Side-chain changes in an antibody designed against the dmxL2 carrier domain

The starting design was an antibody Fv modelled against a patch of helices and loops on its target, the carrier domain of the highly reducing polyketide synthase dmxL2 from Cryptosporiopsis sp. All structures and binding outcomes here were computed, not measured.

Target sequence: EASDSVLEALVRQVAKMFQTPPSEIDTSRFLHSYGIDSLVAIEIVNWVMREAKSTMTVFDVLAGVPMTTFCNRIAAKS

Starting design: VH: EVQLVESGGGLVQPGGSLRLSCAASGFTVDDYIMSWVRQAPGKGPEWVANIFPGSDLTHYVDSVKGRFTISRDNAKNSLYLQMNSLRAEDTAVYYCARLENDSGTRFYWGQGTLVTVSS VL: DIQMTQSPSSLSASVGDRVTVTCRASEFIYDHLNWYQQKPGKAPKVLIYAADNLESGVPSRFSGSGSGTDFTLTISSLQPEDFATYYCQQYKDLPVTFGQGTKLEIK

A model of the two together, with the target as the first chain:
Amino acid sequence: EASDSVLEALVRQVAKMFQTPPSEIDTSRFLHSYGIDSLVAIEIVNWVMREAKSTMTVFDVLAGVPMTTFCNRIAAKS
Amino acid sequence: EVQLVESGGGLVQPGGSLRLSCAASGFTVDDYIMSWVRQAPGKGPEWVANIFPGSDLTHYVDSVKGRFTISRDNAKNSLYLQMNSLRAEDTAVYYCARLENDSGTRFYWGQGTLVTVSS
Amino acid sequence: DIQMTQSPSSLSASVGDRVTVTCRASEFIYDHLNWYQQKPGKAPKVLIYAADNLESGVPSRFSGSGSGTDFTLTISSLQPEDFATYYCQQYKDLPVTFGQGTKLEIK
Repeated sequence: EASDSVLEALVRQVAKMFQTPPSEIDTSRFLHSYGIDSLVAIEIVNWVMREAKSTMTVFDVLAGVPMTTFCNRIAAKS
Repeated sequence: EVQLVESGGGLVQPGGSLRLSCAASGFTVDDYIMSWVRQAPGKGPEWVANIFPGSDLTHYVDSVKGRFTISRDNAKNSLYLQMNSLRAEDTAVYYCARLENDSGTRFYWGQGTLVTVSS
Repeated sequence: DIQMTQSPSSLSASVGDRVTVTCRASEFIYDHLNWYQQKPGKAPKVLIYAADNLESGVPSRFSGSGSGTDFTLTISSLQPEDFATYYCQQYKDLPVTFGQGTKLEIK
């Protein structure tokens, strides 16, 4: 599905931002559990706009939902 | 039924301290971005602070940094605002608020508690 | 910080009138704009979210429009309970900011 494609891309981006192998990213965890602050959240928002044409906000990134849920929201707003 | 009930407001001298409390019911505070928003007499609301779900991440408006501390007690399902070094410009009604996180980032507000900072 | 400028600051109108109030953002905010109603002694209450979506339980005489920097709240036929102050609020960036309000008074 479109959300699965978005999830794969997000995992690679998060892994890159935190210099961590993608295989170590647990998609059932909250985005902010990887130490995402407001500056990194803005970077994710910008990346989402560029790659998925989705107008997410910092509040969506920091909402405390699993990465899978976040990606479903991205896909719904594309 | 979702309810947010603020308490702890009152009259305090400049330089003094107050601790505001917010008792939440009908939802779990750690599942939502929780906020304090204030409104000075005759003015529009001003966001003060957020605490983010599942973490100790907090964010403050510049005018209160170093003076105010937002905190959460998950066992009591409650939100707090510790206000130190109070100034006259901190005079406002303080609202506890829950941020909706499914569409639009909008506030659902409590009834508010009045803080007056005056000599 | 994104500044939100509302106009007019106050407005007098009669029951049954069509009322329009505006909100302008100092930078592009897409549709990331909410409208609130506040009655004296009460907390603000959400009317419209994401520029043009009616909050559940809000009467259909309220509507929102606009995107980018210019937004409008419209009340199609004013009722006695609509005399209040109206605020816009952006959520595109931190910090969240509100307009200064538009006070709607009975004529």

Residues were numbered sequentially along each chain. At the centre of the interface lay target F59, surrounded by heavy-chain I33, L99 and T105 and light-chain Y91, L94 and V96. In CDR-H2, heavy-chain F52 and L57 covered target L62, while heavy-chain P53 rested on target A63 and G64 and made a backbone hydrogen bond to target H32. Light-chain Y30 and H32 lay against target T55, with the histidine also hydrogen bonding to its backbone and touching target T57. Each round altered the best design so far, called the baseline.

In round 1, heavy-chain N101→V was expected to raise affinity for the target. The asparagine, in CDR-H3, had touched target A63 and made a backbone hydrogen bond to target R73. Valine gave up that bond but fitted against target F59, D60 and A63, suggesting that a compact nonpolar group suited the edge of this hydrophobic patch. Heavy-chain D102 also gained packing and a salt bridge with target R73, and heavy-chain H59 a hydrogen bond to target S38, although light-chain Y91 drew back from target F59. The valine was carried forward.

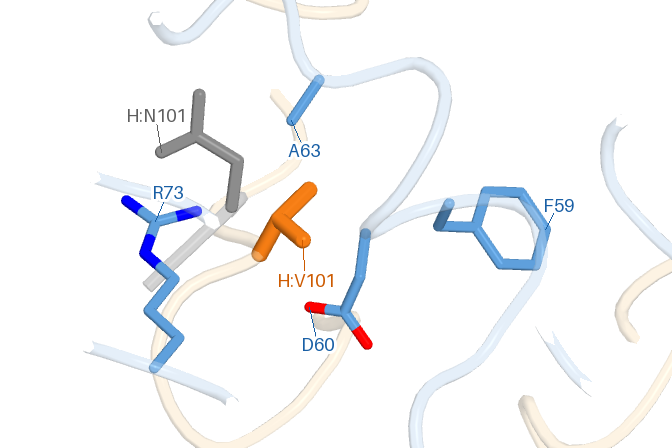
Heavy-chain N101→V is shown with the old side chain in gray, the new one in orange, and target F59, D60, A63 and R73 in blue. The close-ups each come from a single predicted structure, whose polar contacts are dashed; the text counts only contacts that most of the models share.

In round 2, modelling suggested that heavy-chain F52→W might render the antibody less potent at binding than the baseline. Phenylalanine had rested on target L62, whereas the tryptophan variant could not be placed reliably. The larger ring may have been hard to accommodate, and phenylalanine stayed.

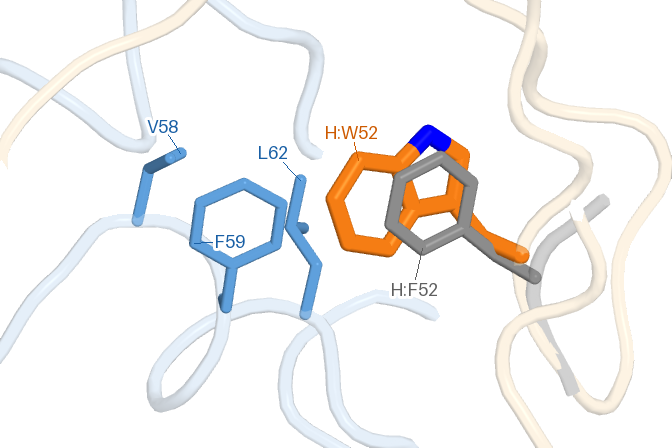
Heavy-chain F52→W is shown beside target V58, F59 and L62.

Round 3 tried light-chain L94→E + V96→I, which basically pushed predicted binding upward. Both CDR-L3 positions had touched target F59 and still did, and the glutamate also lay against target V58. Glutamate can pack through its methylene groups, and isoleucine offers a little more nonpolar surface than valine, but neither change was tested alone. Both entered the baseline.

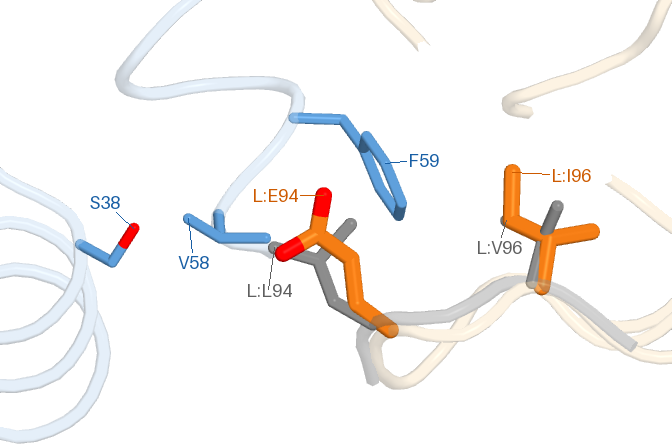
Light-chain L94→E + V96→I is shown with target S38, V58 and F59.

In round 4, heavy-chain F52→N, compared with the baseline, was predicted to reduce affinity. Asparagine hardly reached target L62, which the ring had covered. Heavy-chain L57 also lost that leucine, though heavy-chain I33 picked it up, and heavy-chain V101 lost target D60. A short polar side chain was probably a poor partner for leucine, and the change was dropped.

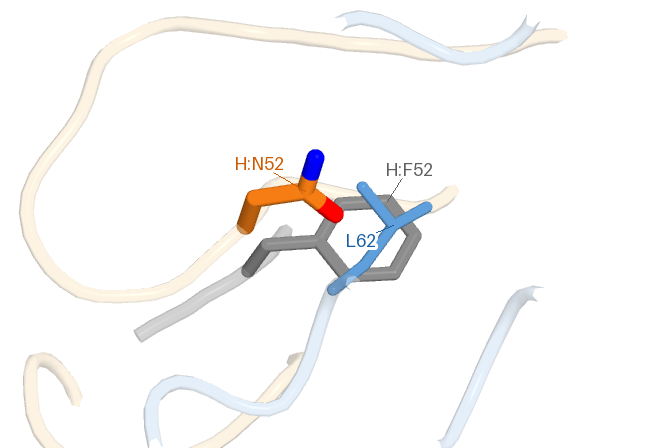
Heavy-chain F52→N appears next to target L62.

Round 5 made the variant heavy-chain I33→Y; predicted affinity decreased sharply relative to the baseline. This CDR-H1 isoleucine had sat against target F59 and A63, and with tyrosine no dependable binding arrangement emerged. A site so central may have lacked room for an aromatic ring. Isoleucine was retained.

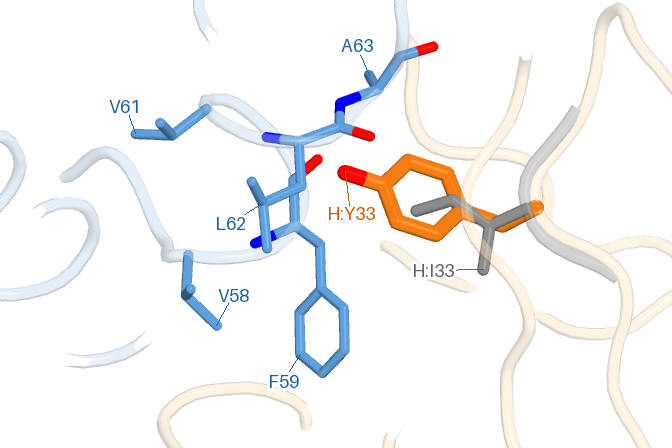
Heavy-chain I33→Y is laid onto the earlier design's pose, with target V58, F59, V61, L62 and A63.

All told, the heavy-chain V101→G variant of round 6 was predicted to bind more weakly. Glycine restored the backbone hydrogen bond to target R73 but had no side chain to set against target F59, D60 and A63. Heavy-chain D102 lost its packing and salt bridge with target R73, and light-chain E94 left target V58. The backbone bond apparently could not repay those losses, so valine stayed.

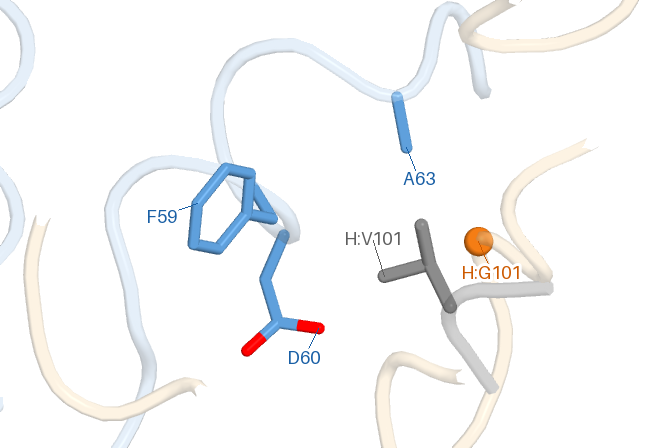
Heavy-chain V101→G is shown with target F59, D60 and A63.

In round 7, heavy-chain F52→I + light-chain E94→W was expected to lower affinity greatly. The phenylalanine had covered target L62 and the glutamate target V58 and F59, so adjoining parts of the hydrophobic patch were affected together. The modelled complex was too uncertain to reveal new contacts, and this round could not divide the blame. Neither change was kept.

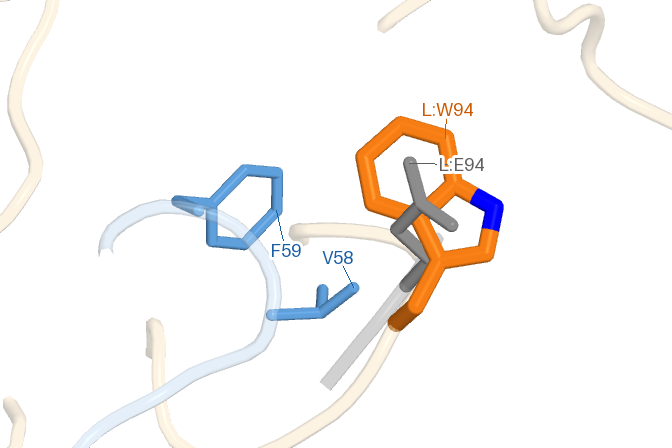
Light-chain E94→W is laid onto the earlier design's pose beside target V58 and F59.

For round 8, the prediction was that heavy-chain L57→Y + V101→F might render the antibody far less potent at binding. Leucine had touched target L62, and valine target F59, D60 and A63. With aromatic rings in both places, the antibody found no convincing position on the target. Crowding at either site was a possible cause, and the baseline stood.

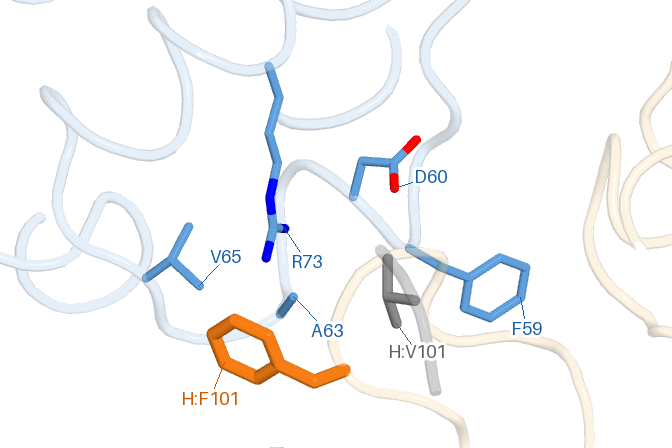
Heavy-chain V101→F appears among target F59, D60, A63, V65 and R73.

Basically, heavy-chain S55→N + H59→Y in round 9 pushed computed binding downward. Within CDR-H2, asparagine settled against target H32, which serine had only grazed, but tyrosine lost the histidine's hydrogen bond to target S38 and scarcely met that residue. The lost bond may have outweighed the new packing, although the changes were not separated. Both were discarded.

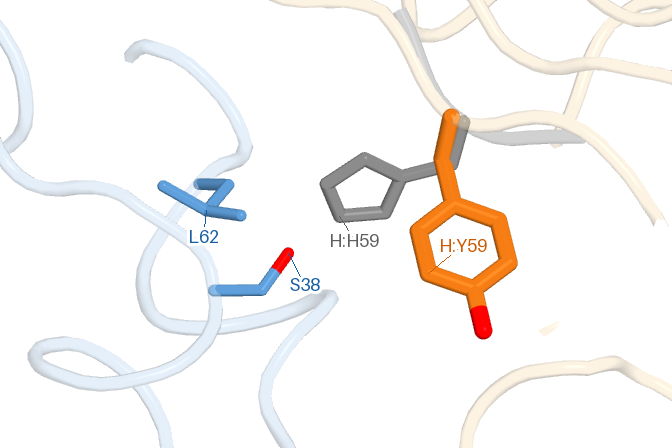
Heavy-chain H59→Y is shown with target S38 and L62.

In round 10, light-chain Y30→R was predicted to reduce affinity compared with the baseline. Arginine lay against target T55 just as the CDR-L1 tyrosine had, so the contacts did not explain the result. A flat ring may have suited this spot better than a flexible, charged chain. Tyrosine remained.

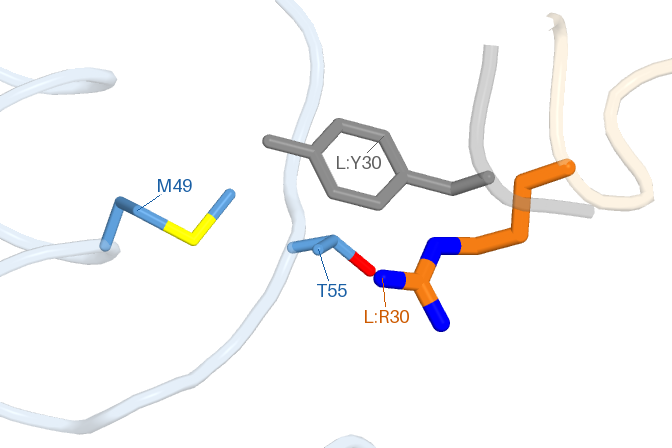
Light-chain Y30→R appears beside target M49 and T55.

Round 11 made the variant heavy-chain N50→D + light-chain Y91→R; modelled affinity fell far below the baseline. The asparagine had only brushed target F59, and the tyrosine target T57 and F59. The variant had no trustworthy placement. Charged groups are costly to remove from water, so putting them beside the central phenylalanine may have hurt, but their separate effects were unknown. The pair was set aside.

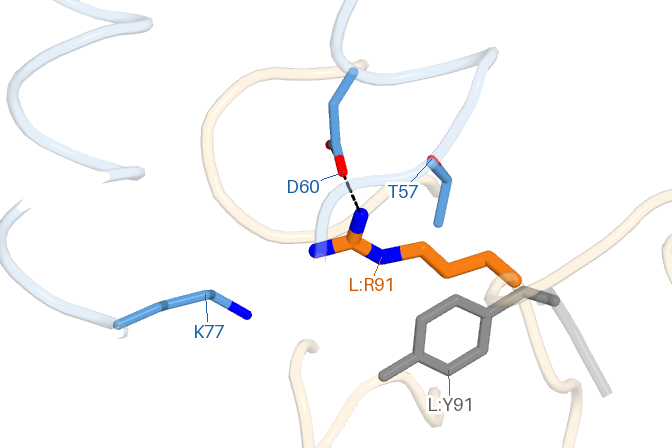
Light-chain Y91→R is shown with target T57, D60 and K77.

All told, the heavy-chain V101→Y variant of round 12 was computed to bind more weakly. Tyrosine kept target A63, reached target V65 and R73, and made the backbone hydrogen bond to that arginine, but it left target F59 and D60. As with glycine, heavy-chain D102 lost its packing and salt bridge, and light-chain E94 lost target V58. Where the side chain packed seemed to matter more than how much surface it offered, and valine was kept.

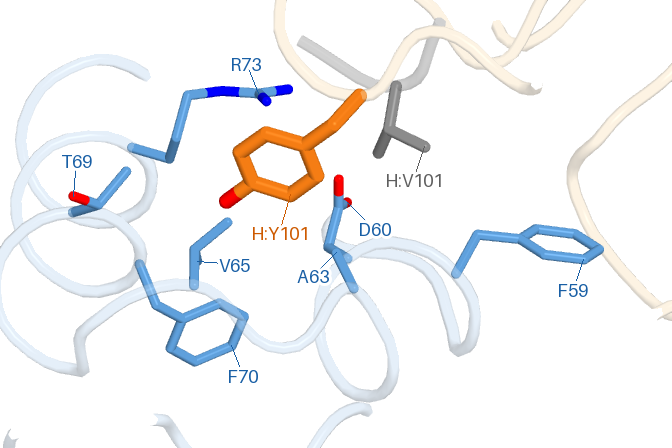
Heavy-chain V101→Y appears among target F59, D60, A63, V65, T69, F70 and R73.

In round 13, light-chain E94→W alone was expected to lower affinity severely. Glutamate had fitted against target V58 and F59, whereas tryptophan left the binding arrangement unresolved, perhaps because of its bulk. This change could therefore have accounted for round 7 by itself, leaving the effect of heavy-chain F52→I unknown. The baseline was unchanged.

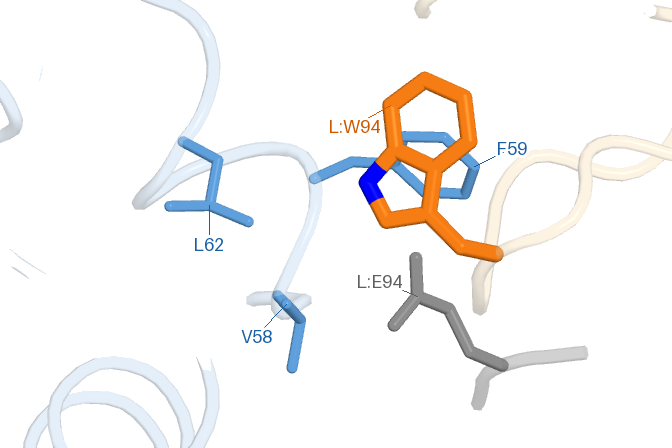
Light-chain E94→W is shown with target V58, F59 and L62.

In round 14, modelling suggested that heavy-chain N50→M might leave the antibody about as potent at binding as the baseline. Methionine reached from CDR-H2 to pack against target F59, which asparagine had only skimmed. However, heavy-chain L99 lost target F59 and light-chain E94 lost target V58. The gain and losses seemed to cancel, and the change was not adopted.

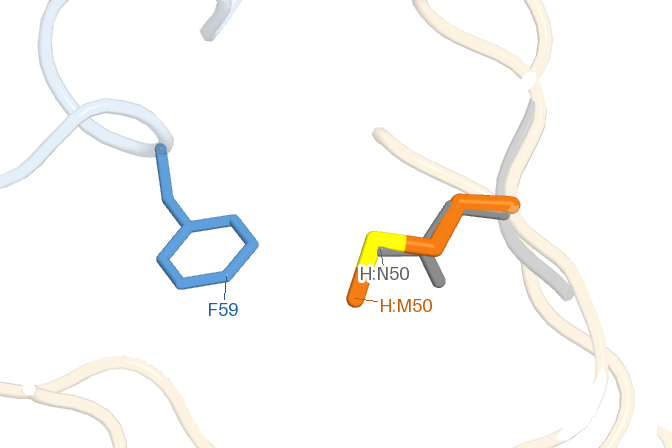
Heavy-chain N50→M appears next to target F59.

Round 15 tried light-chain P95→D, which basically pushed predicted binding upward. Neither residue at this CDR-L3 position made lasting contact with the target. Next door, light-chain E94 traded its packing on target V58 and F59 for a hydrogen bond to target S38, while light-chain D31 gained a salt bridge with target K77. Proline restricts the backbone, so replacing it may have let the loop settle differently and helped indirectly. The aspartate joined the baseline.

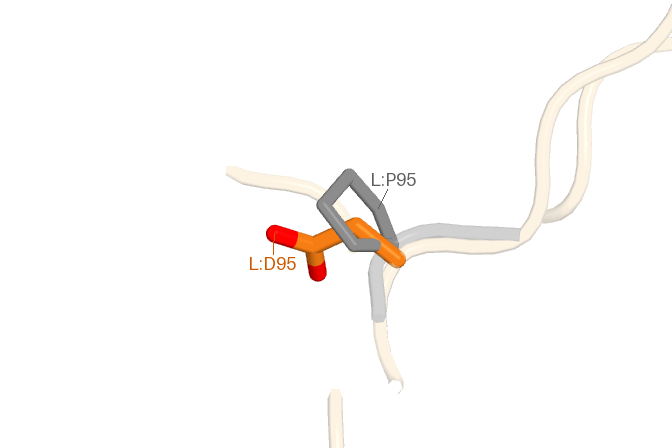
Light-chain P95→D is shown with no target residue near enough to draw.

In round 16, light-chain D93→S, compared with the baseline, was predicted to roughly preserve affinity. Aspartate and serine alike made only glancing contact with target F59, suggesting that the charge at this CDR-L3 position contributed little. The baseline kept its aspartate.

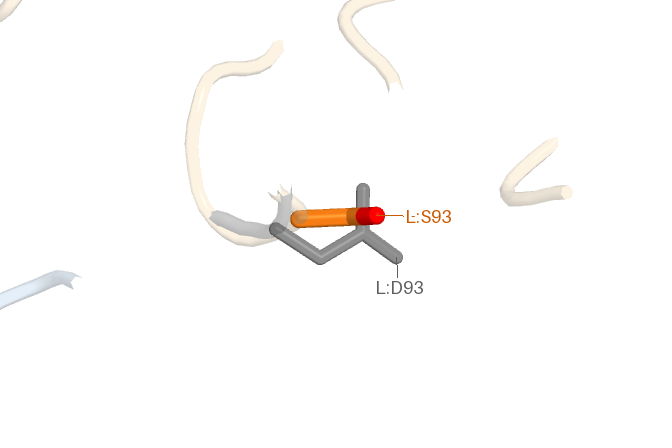
Light-chain D93→S appears without target residues, none being close enough to draw.

Round 17 made the variant light-chain Y30→F; predicted affinity approximately matched the baseline. Phenylalanine held the contact with target T55 and added one with target M49, to no clear benefit. Taken with the arginine result, this suggested that the ring mattered more than its hydroxyl. The change was not carried forward.

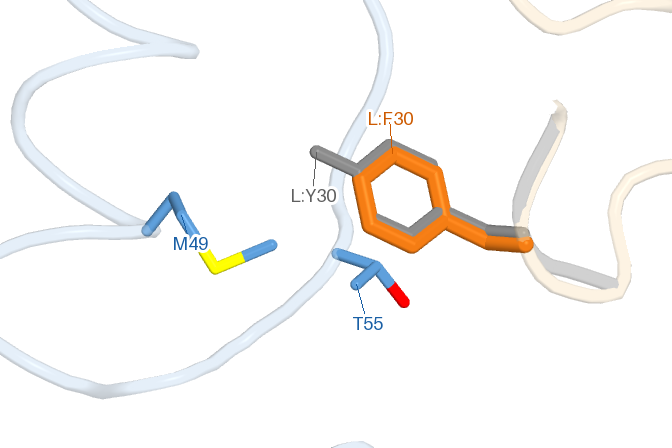
Light-chain Y30→F is shown beside target M49 and T55.

The best design overall came from round 15 and carried heavy-chain N101→V with light-chain L94→E + P95→D + V96→I. It was predicted to bind far better than the starting design, although confidence in its modelled interface was only moderate.

Final design: VH: EVQLVESGGGLVQPGGSLRLSCAASGFTVDDYIMSWVRQAPGKGPEWVANIFPGSDLTHYVDSVKGRFTISRDNAKNSLYLQMNSLRAEDTAVYYCARLEVDSGTRFYWGQGTLVTVSS VL: DIQMTQSPSSLSASVGDRVTVTCRASEFIYDHLNWYQQKPGKAPKVLIYAADNLESGVPSRFSGSGSGTDFTLTISSLQPEDFATYYCQQYKDEDITFGQGTKLEIK

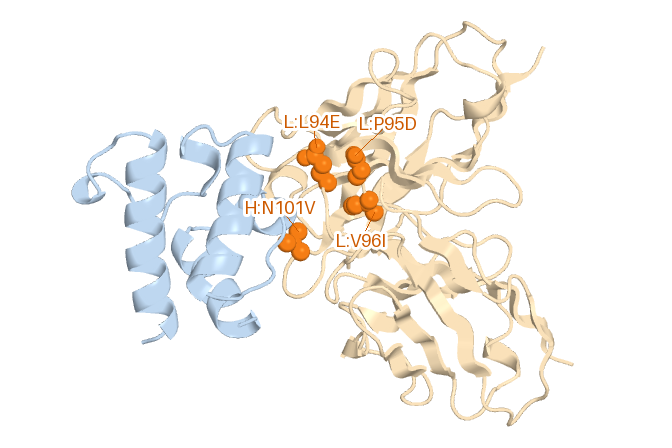
The whole final complex is shown with the target in pale blue, the antibody in pale orange, and the side chains that differ from the start as orange spheres.

For this target, the predictions favored a close, largely nonpolar fit around target F59 and A63, built from moderately sized side chains: heavy-chain I33, L99, V101 and T105 and light-chain I96. At heavy-chain position 101, valine did better than asparagine, glycine or tyrosine. Beside target L62, which heavy-chain L57 also covered, phenylalanine was preferred to tryptophan or asparagine at heavy-chain position 52. Against target T55, either tyrosine or phenylalanine served at light-chain position 30, while arginine fared worse.

Around that core, the favored design had polar partners: heavy-chain D102 and light-chain D31 supplied negative charges for target R73 and K77, and heavy-chain H59 and light-chain E94 hydrogen bonded to target S38. These contacts all appeared after changes at other positions, including aspartate for proline at light-chain position 95, so their individual worth was untested. The predictions argued most strongly against large aromatics at heavy-chain position 33 or light-chain position 94. They also warned, on the evidence of paired changes only, against aromatics at both heavy-chain positions 57 and 101, and against new charges at both heavy-chain position 50 and light-chain position 91, close to target F59.